# Interface edits in a minibinder against an archaeal thioredoxin-like fold protein

Target, a thioredoxin-like fold domain-containing protein from Archaea: MEGLVVSGRFKIVIFKSERTPKYSQVVKTVRSSLEKLGLDLEVEEVDVSKNPEMAVRSGVISTPTIDIVGLNWRFIGLPTEDELIAVLESLKEEGEKRGKEE

Starting minibinder, 93 residues: SEKEAARLLKELAEKYSKGELTDKEVKEIAKKVKKLAEKEDPEVAKILEKILKGKESKEKIKQDFQEVLEKNAEKNLKLKIALFIIILYVFPN

Computed backbone of the complex, before any changes:
Amino acid sequence: MEGLVVSGRFKIVIFKSERTPKYSQVVKTVRSSLEKLGLDLEVEEVDVSKNPEMAVRSGVISTPTIDIVGLNWRFIGLPTEDELIAVLESLKEEGEKRGKEE
Amino acid sequence: SEKEAARLLKELAEKYSKGELTDKEVKEIAKKVKKLAEKEDPEVAKILEKILKGKESKEKIKQDFQEVLEKNAEKNLKLKIALFIIILYVFPN
């Protein structure tokens, strides 16, 4: 059983296809949210048409899907920046607790 | 069989990635995948039957598949990957 460590405990996986509308907007929303929160998380992009096995193993059936690995949370479709920030703020709150800093 | 599922999956995946699938081909492949699934993964077979009949909504099909994956995505993986590609073709995005 593997745990995630932060900055390697959490990462963002964006599942996409060539048919995902407004995909650049999805990426911009994710990166802008991270910048505004001062979070330095890895962002991985997975094309489900080229790697359908990873999508199936991850339980992803629609694109875009933004999977926040480590929080057991995902957005199906394009969230607003505010919605994404609200969820990602929990990482800052965890980081402010003693023993989780650094 | 495992070899037959792999063969069907390879054909489906290659043609899908190249944009070469037709509605007729997807129907034919879906029928073959359904036949393989009837003994090995009846839930996958049931979803394929619903797709082939065309009476269920996109949302219901995706919800059914989500439930199957939540139970055990690893079991009969090739059949599930094939179903996923069929769903991507029939209900794009």
């Amino acid at each position: 059983m593997e745990g995630l460590v932060v900055s390697g405990r959490f990462k963002i996986v964006i599942f996409k296809s060539e048919r995902t509308p407004k995909y650049s907007q999805v990426v911009k929303t994710v990166r802008s949210s991270l910048e505004k929160l001062g979070l330095d998380l890895e962002v991985e992009e997975v094309d489900v048409s080229k790697n359908p096995e990873m999508a199936v193993r991850s339980g992803v059936i629609s694109t875009p899907t933004i999977d926040i690995v480590g929080l057991n949370w995902r957005f199906i479709g394009l969230p607003t920046e505010d919605e994404l920030i609200a969820v990602l703020e929990s990482l800052k709150e965890e980081g402010e607790k003693r023993g989780k800093e650094e | 069989s495992e070899k037959e599922a792999a063969r069907l999956l390879k054909e489906l995946a290659e043609k899908y990635s190249k944009g070469e699938l037709t509605d007729k081909e997807v129907k034919e492949i879906a029928k073959k995948v359904k036949k393989l699934a009837e003994k090995e993964d009846p839930e996958v077979a049931k979803i394929l039957e619903k797709i082939l009949k065309g009476k269920e909504s996109k949302e219901k099909i995706k919800q059914d598949f989500q439930e199957v994956l939540e139970k055990n995505a690893e079991k009969n993986l090739k059949l599930k990957i094939a179903l996923f590609i069929i769903i991507l073709y029939v209900f794009p995005n």

The site on the target centred on a short helix carrying P52, E53, A55, V56 and R57, flanked by loops bearing V48 and S49 on one side and G59 to T63 on the other. The target's S17 to P21 loop lay nearby. In the starting design, binder helix 5 laid L77, I81, F84, I85 and L88 across the site. Binder helix 4 met target I61 through K62, F65 and Q66, and target G59 through L69. Binder Y16 rested on target S49, and binder E74 formed a salt bridge with target R57.

All structures and outcomes described here were predicted by a structural model and, though plausible, remain untested by experiment.

## Binder helices 4 and 5 against target V56 and I61

Trial 1 introduced Q66Y, which was predicted to be tolerated, with no change in rank. The helix 4 tyrosine lay against target I61 as the glutamine had, so the aromatic ring found no additional partner. Elsewhere, binder P92 gained contact with target R19, while binder K62 lost its packing against I61. The starting design was retained.

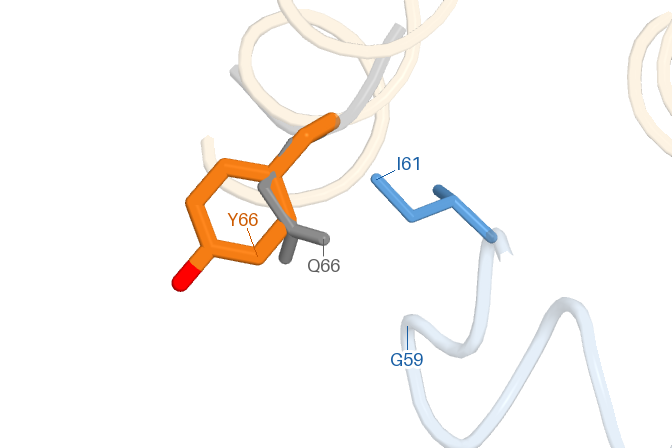
Q66Y beside target G59 and I61, with the old side chain in gray, the new one in orange and target residues in blue. Here and below, any dashes link polar atoms that lie close in one sampled model; the description keeps to bonds found in a majority of the models.

Trial 2 combined Q66Y with L69Q and L77F and ranked far lower than the starting design. The variant could not be placed reliably on the target. Binder L69 had covered target G59, and L77 had fitted against target E53, V56 and R57. Since Q66Y alone was tolerated, the polar glutamine, the bulkier phenylalanine or their combination was the likelier cause. None of the edits was kept.

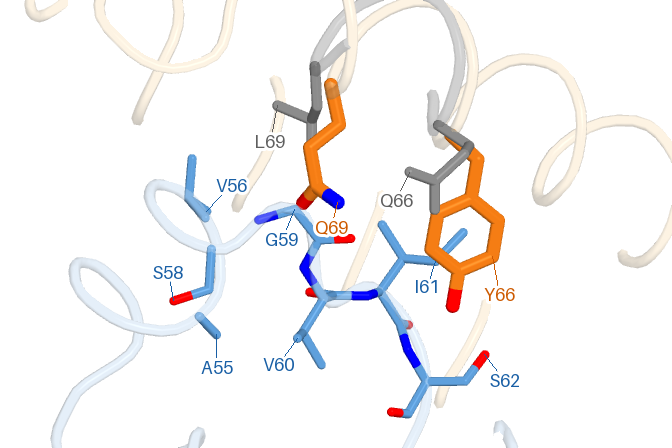
L69Q and Q66Y, laid onto the earlier design's pose, near target V56, G59 and I61.

In trial 3, Y16M, F65M and L77S together were predicted to diminish binding and were discarded. The methionines preserved the contacts of the rings they replaced, M16 with target S49 and M65 with target I61. The short, polar S77, however, no longer held target E53, V56 or R57, and binder E74 lost its salt bridge to R57. These losses plausibly outweighed a new contact between binder P92 and target R19, although no edit was isolated.

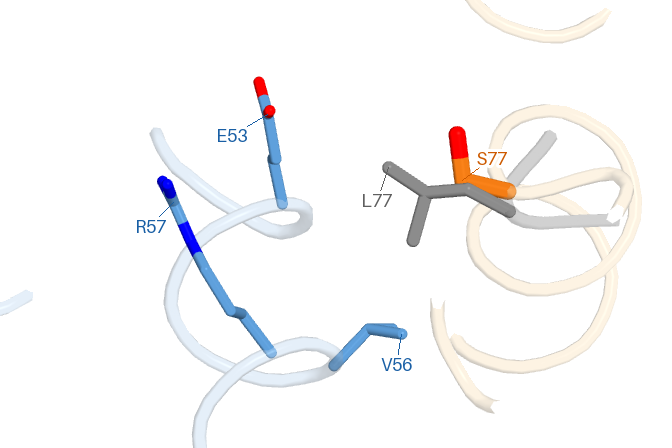
L77S opposite target E53, V56 and R57.

Trial 4 made the single edit I81A, which was predicted to be advantageous. The helix 5 isoleucine had touched target P52, E53 and V56; alanine kept P52 and E53. Although binder K62 loosened from target I61, binder L9 now reached target E53, binder K78 formed a salt bridge with that glutamate, and binder F84 extended to target V60. The smaller side chain probably let the surrounding surfaces settle together. This variant became the best design so far.

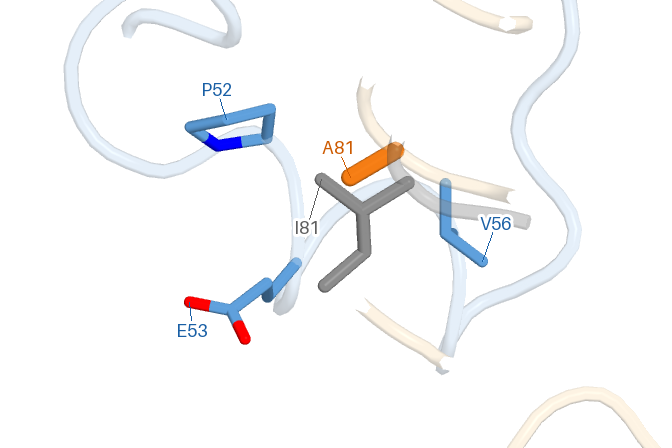
I81A facing target P52, E53 and V56.

K62H, in trial 5, ranked level with the I81A design. The lysine on helix 4 had only grazed target I61 and S62, whereas the histidine ring rested against I61. That firmer contact brought no evident benefit, suggesting that this position contributed little, and the lysine stayed.

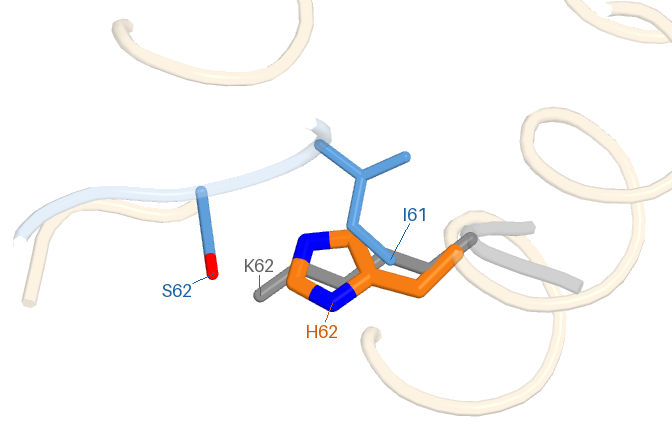
K62H next to target I61 and S62.

Trial 6 tested A81V, and the edit was predicted to be damaging. Valine regained the contact with target V56, but binder L9 and K78 lost their interactions with target E53, and binder F84 withdrew from target V60. The gains seen with alanine were thus reversed. A β-branched side chain here, whether valine or isoleucine, appeared to act as a spacer, making its own contact at its neighbours' expense. Alanine was retained.

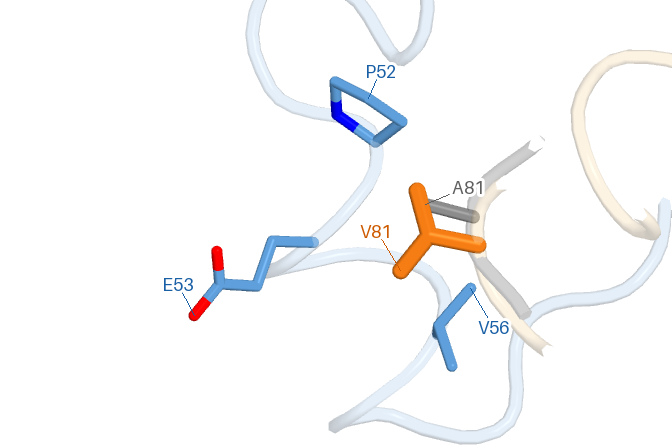
A81V with target P52, E53 and V56.

## Around target S49 and P52

Trial 7 brought together Y16F, K62H and N72D and left the ranking essentially unchanged. On helix 1, phenylalanine kept the tyrosine's contacts with target R19 and S49 and added target S17, suggesting that the hydroxyl was dispensable in this setting. Binder H62 again met target I61, and binder N93 reached target P21. Loop position 72 made no lasting contact as either residue. The edits were not carried forward.

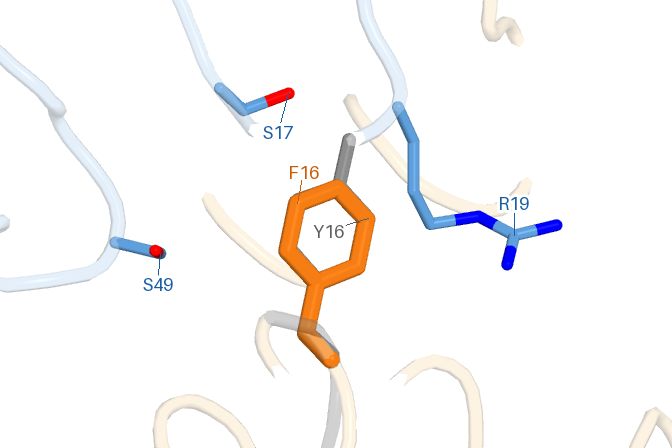
Y16F among target S17, R19 and S49.

With Y16V, I85V and Y89I, trial 8 ranked lower than the best design so far and was set aside. Binder V16 lost target R19 and only brushed S49. Binder V85 still met target P52, position 89 remained without a steady partner, and binder L88 gained packing against target V48. Removal of the large ring at position 16 was the most visible loss, but the other edits could also have contributed.

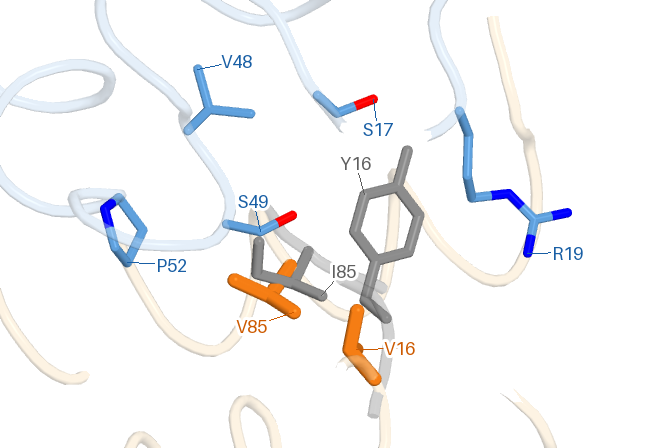
Y16V and I85V near target R19, V48, S49 and P52.

Trial 9 placed L77P, A81K and F84Q in helix 5 and was predicted to diminish binding severely. No dependable bound arrangement emerged, so only the former contacts offered clues. Binder F84 had filled a nonpolar patch of target V48, A55, V56, V60 and I61, a poor setting for glutamine. Proline could have distorted the helix, and lysine put a long, charged chain where alanine had sufficed. The set was rejected.

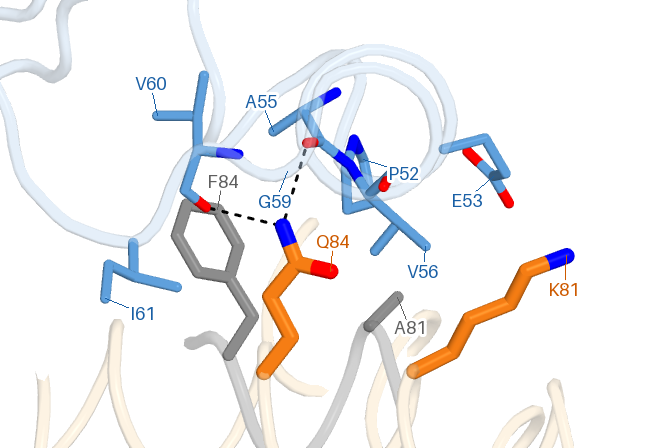
F84Q and A81K with target P52, E53, A55, V56, V60 and I61.

The lone edit of trial 10, I85Y, ranked far lower. Tyrosine kept the isoleucine's contact with target P52, reached target S49 and hydrogen-bonded to its backbone. At the same time, binder L9 and A81 lost target E53, and binder F84 lost target V60. The long aromatic side chain probably propped the interface apart, at a cost that a new hydrogen bond could not repay. Isoleucine stayed in place.

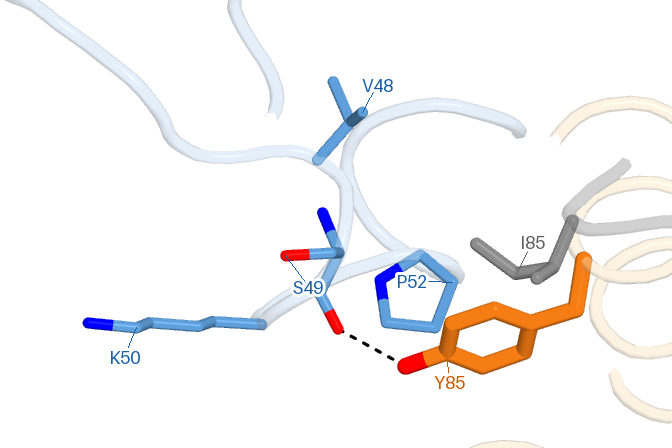
I85Y beside target V48, S49, K50 and P52.

## Binder helix 5 and its flanks

In trial 11, I87K was predicted to be highly damaging and was dropped. The isoleucine had made only glancing contact with target I61, yet the lysine variant had no well-defined position on the target. The direct contact did not explain so large an effect. One possibility was that I87 supported the binder's own nonpolar packing, which a charge would have disturbed.

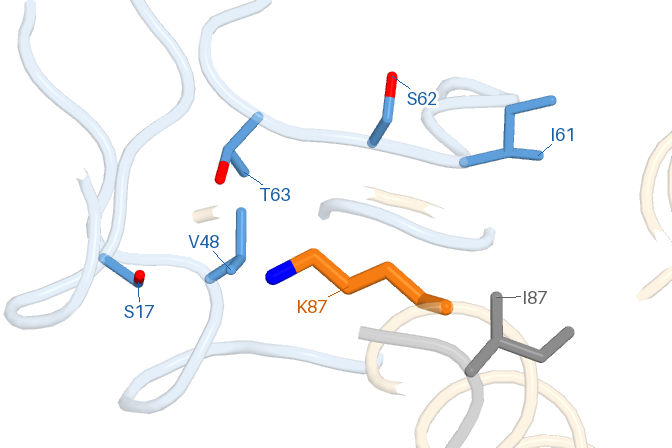
I87K, superimposed on the earlier design's pose, near target V48, I61, S62 and T63.

L77H, A81W and I85F made up trial 12, which ranked far below the best design so far. The binding geometry became uncertain. All the replaced residues had faced the target helix, along P52, E53, V56 and R57, and all acquired rings. Crowding would have been consistent with the results for A81V and I85Y, although the individual effects could not be separated. The edits were not kept.

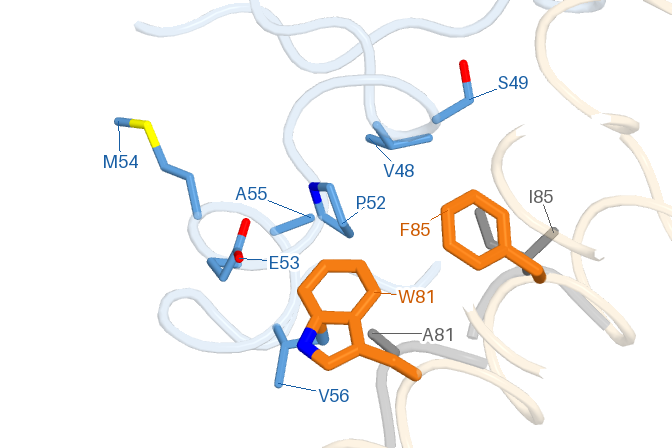
A81W and I85F with target V48, S49, P52, E53 and V56.

Trial 13 examined K62Q, which was predicted to be neutral. Like lysine, glutamine merely skimmed target I61 and S62. Together with the histidine result, this suggested that a positive charge was not needed at binder position 62. The I81A design remained the best design so far.

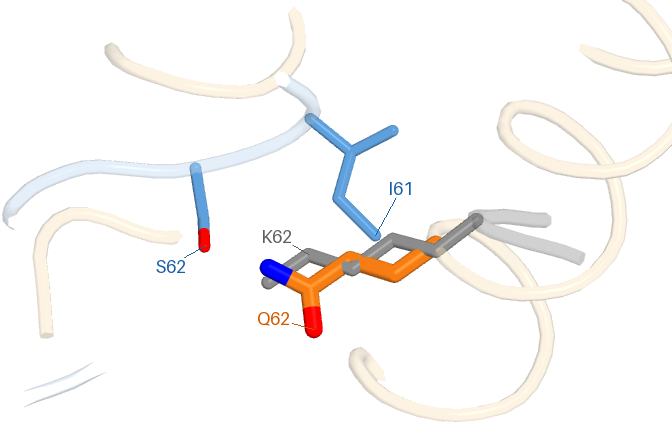
K62Q alongside target I61 and S62.

## The target loops and the R57 edge

Trial 14 carried A13N, F65N and N93T, a combination predicted to diminish binding. Binder N13, on helix 1, turned a faint contact with target S49 into a hydrogen bond to its backbone and packing against S49 and P52. Binder N65, however, scarcely reached target I61, and binder T93 kept only a light touch on target P21, losing S62 and T63. Uncovering the hydrophobic I61 may have outweighed the polar gain. The variant was discarded.

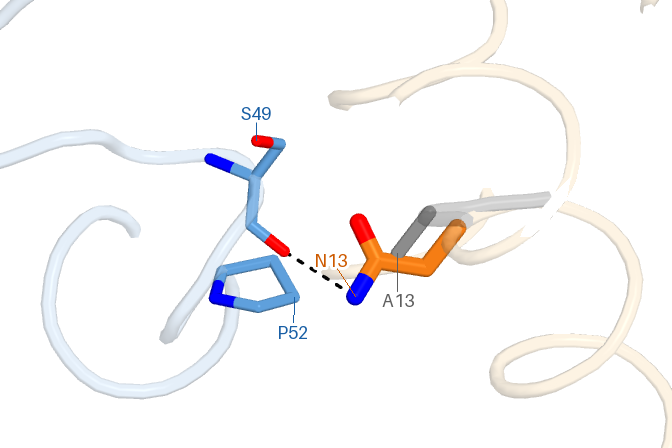
A13N facing target S49 and P52.

Y16Q, Y89D and N93S, tested in trial 15, also ranked lower and were not adopted. Binder D89 formed a salt bridge with target R19, where the tyrosine had lacked a stable contact. Meanwhile, binder Q16 only grazed target R19 and S49, and binder S93 lost the asparagine's marginal contacts. As in trial 8, a decline accompanied loss of the ring at position 16, and a salt bridge at the rim may have offered too little in return.

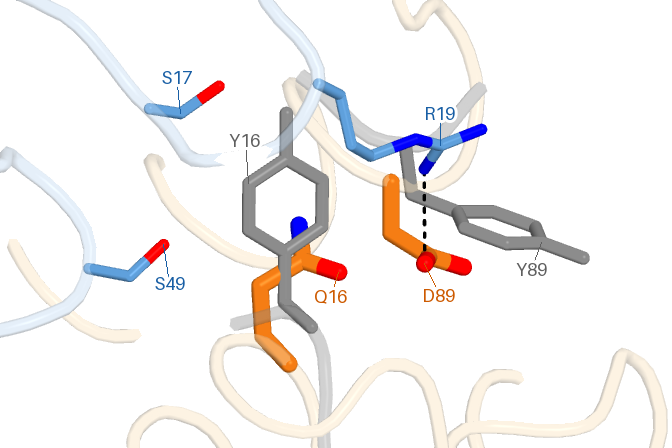
Y16Q and Y89D around target S17, R19 and S49.

Trial 16 combined L69D, I85L and L88T and was predicted to boost binding. Binder L85 spread over target V48, S49 and P52, where isoleucine had met only P52. Binder D69 largely gave up the leucine's packing against target V56 and G59, and T88 remained peripheral, brushing target R19 and S62. Elsewhere, binder S17 gained a backbone hydrogen bond to target S49 and contact with target K50, and binder K62 settled against target S62. Leucine, which branches farther from the backbone, may have suited this surface better, but no variant isolated it. All three edits joined I81A in the best design so far.

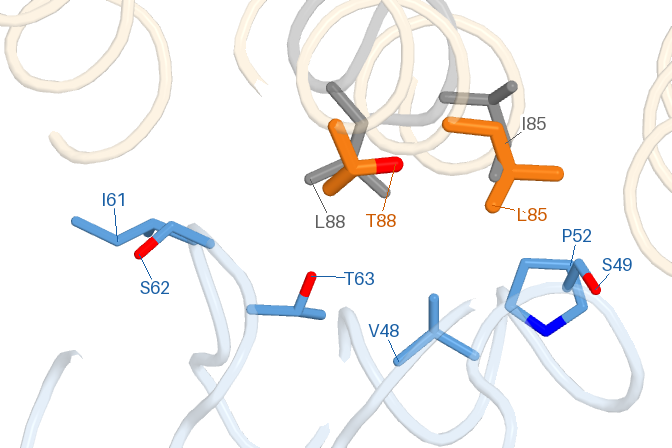
I85L and L88T with target V48, S49, P52, I61, S62 and T63.

In trial 17, E74Q, L77W and N93V were predicted to be strongly damaging relative to that design. The neutral Q74 lost both the salt bridge and the packing with target R57. Binder W77 kept target V56 and R57 but lost E53, while binder V93 preserved contact with target P21 and binder S17 added packing against target S49. Loss of the charge pair, an oversized residue beside it, or both probably accounted for the decline. The edits were rejected.

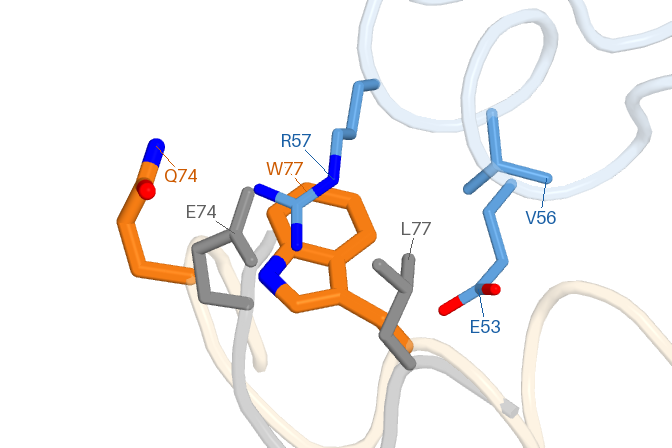
L77W and E74Q opposite target E53, V56 and R57.

## The whole interface

The best design overall came from trial 16. It carried L69D, I81A, I85L and L88T and ranked far higher than the starting design.

Final sequence: SEKEAARLLKELAEKYSKGELTDKEVKEIAKKVKKLAEKEDPEVAKILEKILKGKESKEKIKQDFQEVDEKNAEKNLKLKAALFLIITYVFPN

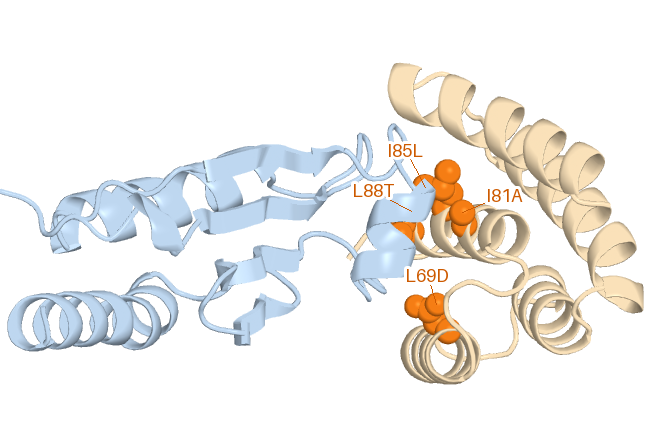
The final complex, with the target in pale blue, the binder in pale orange and side chains that differ from the start as orange spheres.

The predictions favored a binder whose helix 5 lay closely along the target's P52 to R57 helix, with nonpolar side chains matched to the available space. Alanine at binder position 81 had the clearest support, outranking both isoleucine and valine in single edits. Position 85 favored a medium aliphatic residue over tyrosine, with leucine present in the best combination. Binder F84 covered the target patch from V48 to I61, and L77 covered target E53, V56 and R57. Every variant replacing either ranked lower, though always alongside other edits.

Around this core, the higher-ranked designs kept an aromatic ring at binder position 16 against target R19 and S49, and phenylalanine at position 65 against target I61. They also paired binder E74 with target R57 and binder K78 with target E53. Binder positions 62 and 66 accepted the single edits tried without benefit.

The predictions disfavored added bulk at binder position 81, aromatic rings at 85 and lysine in place of I87. They also disfavored designs that gained a hydrogen bond or salt bridge while giving up packing elsewhere.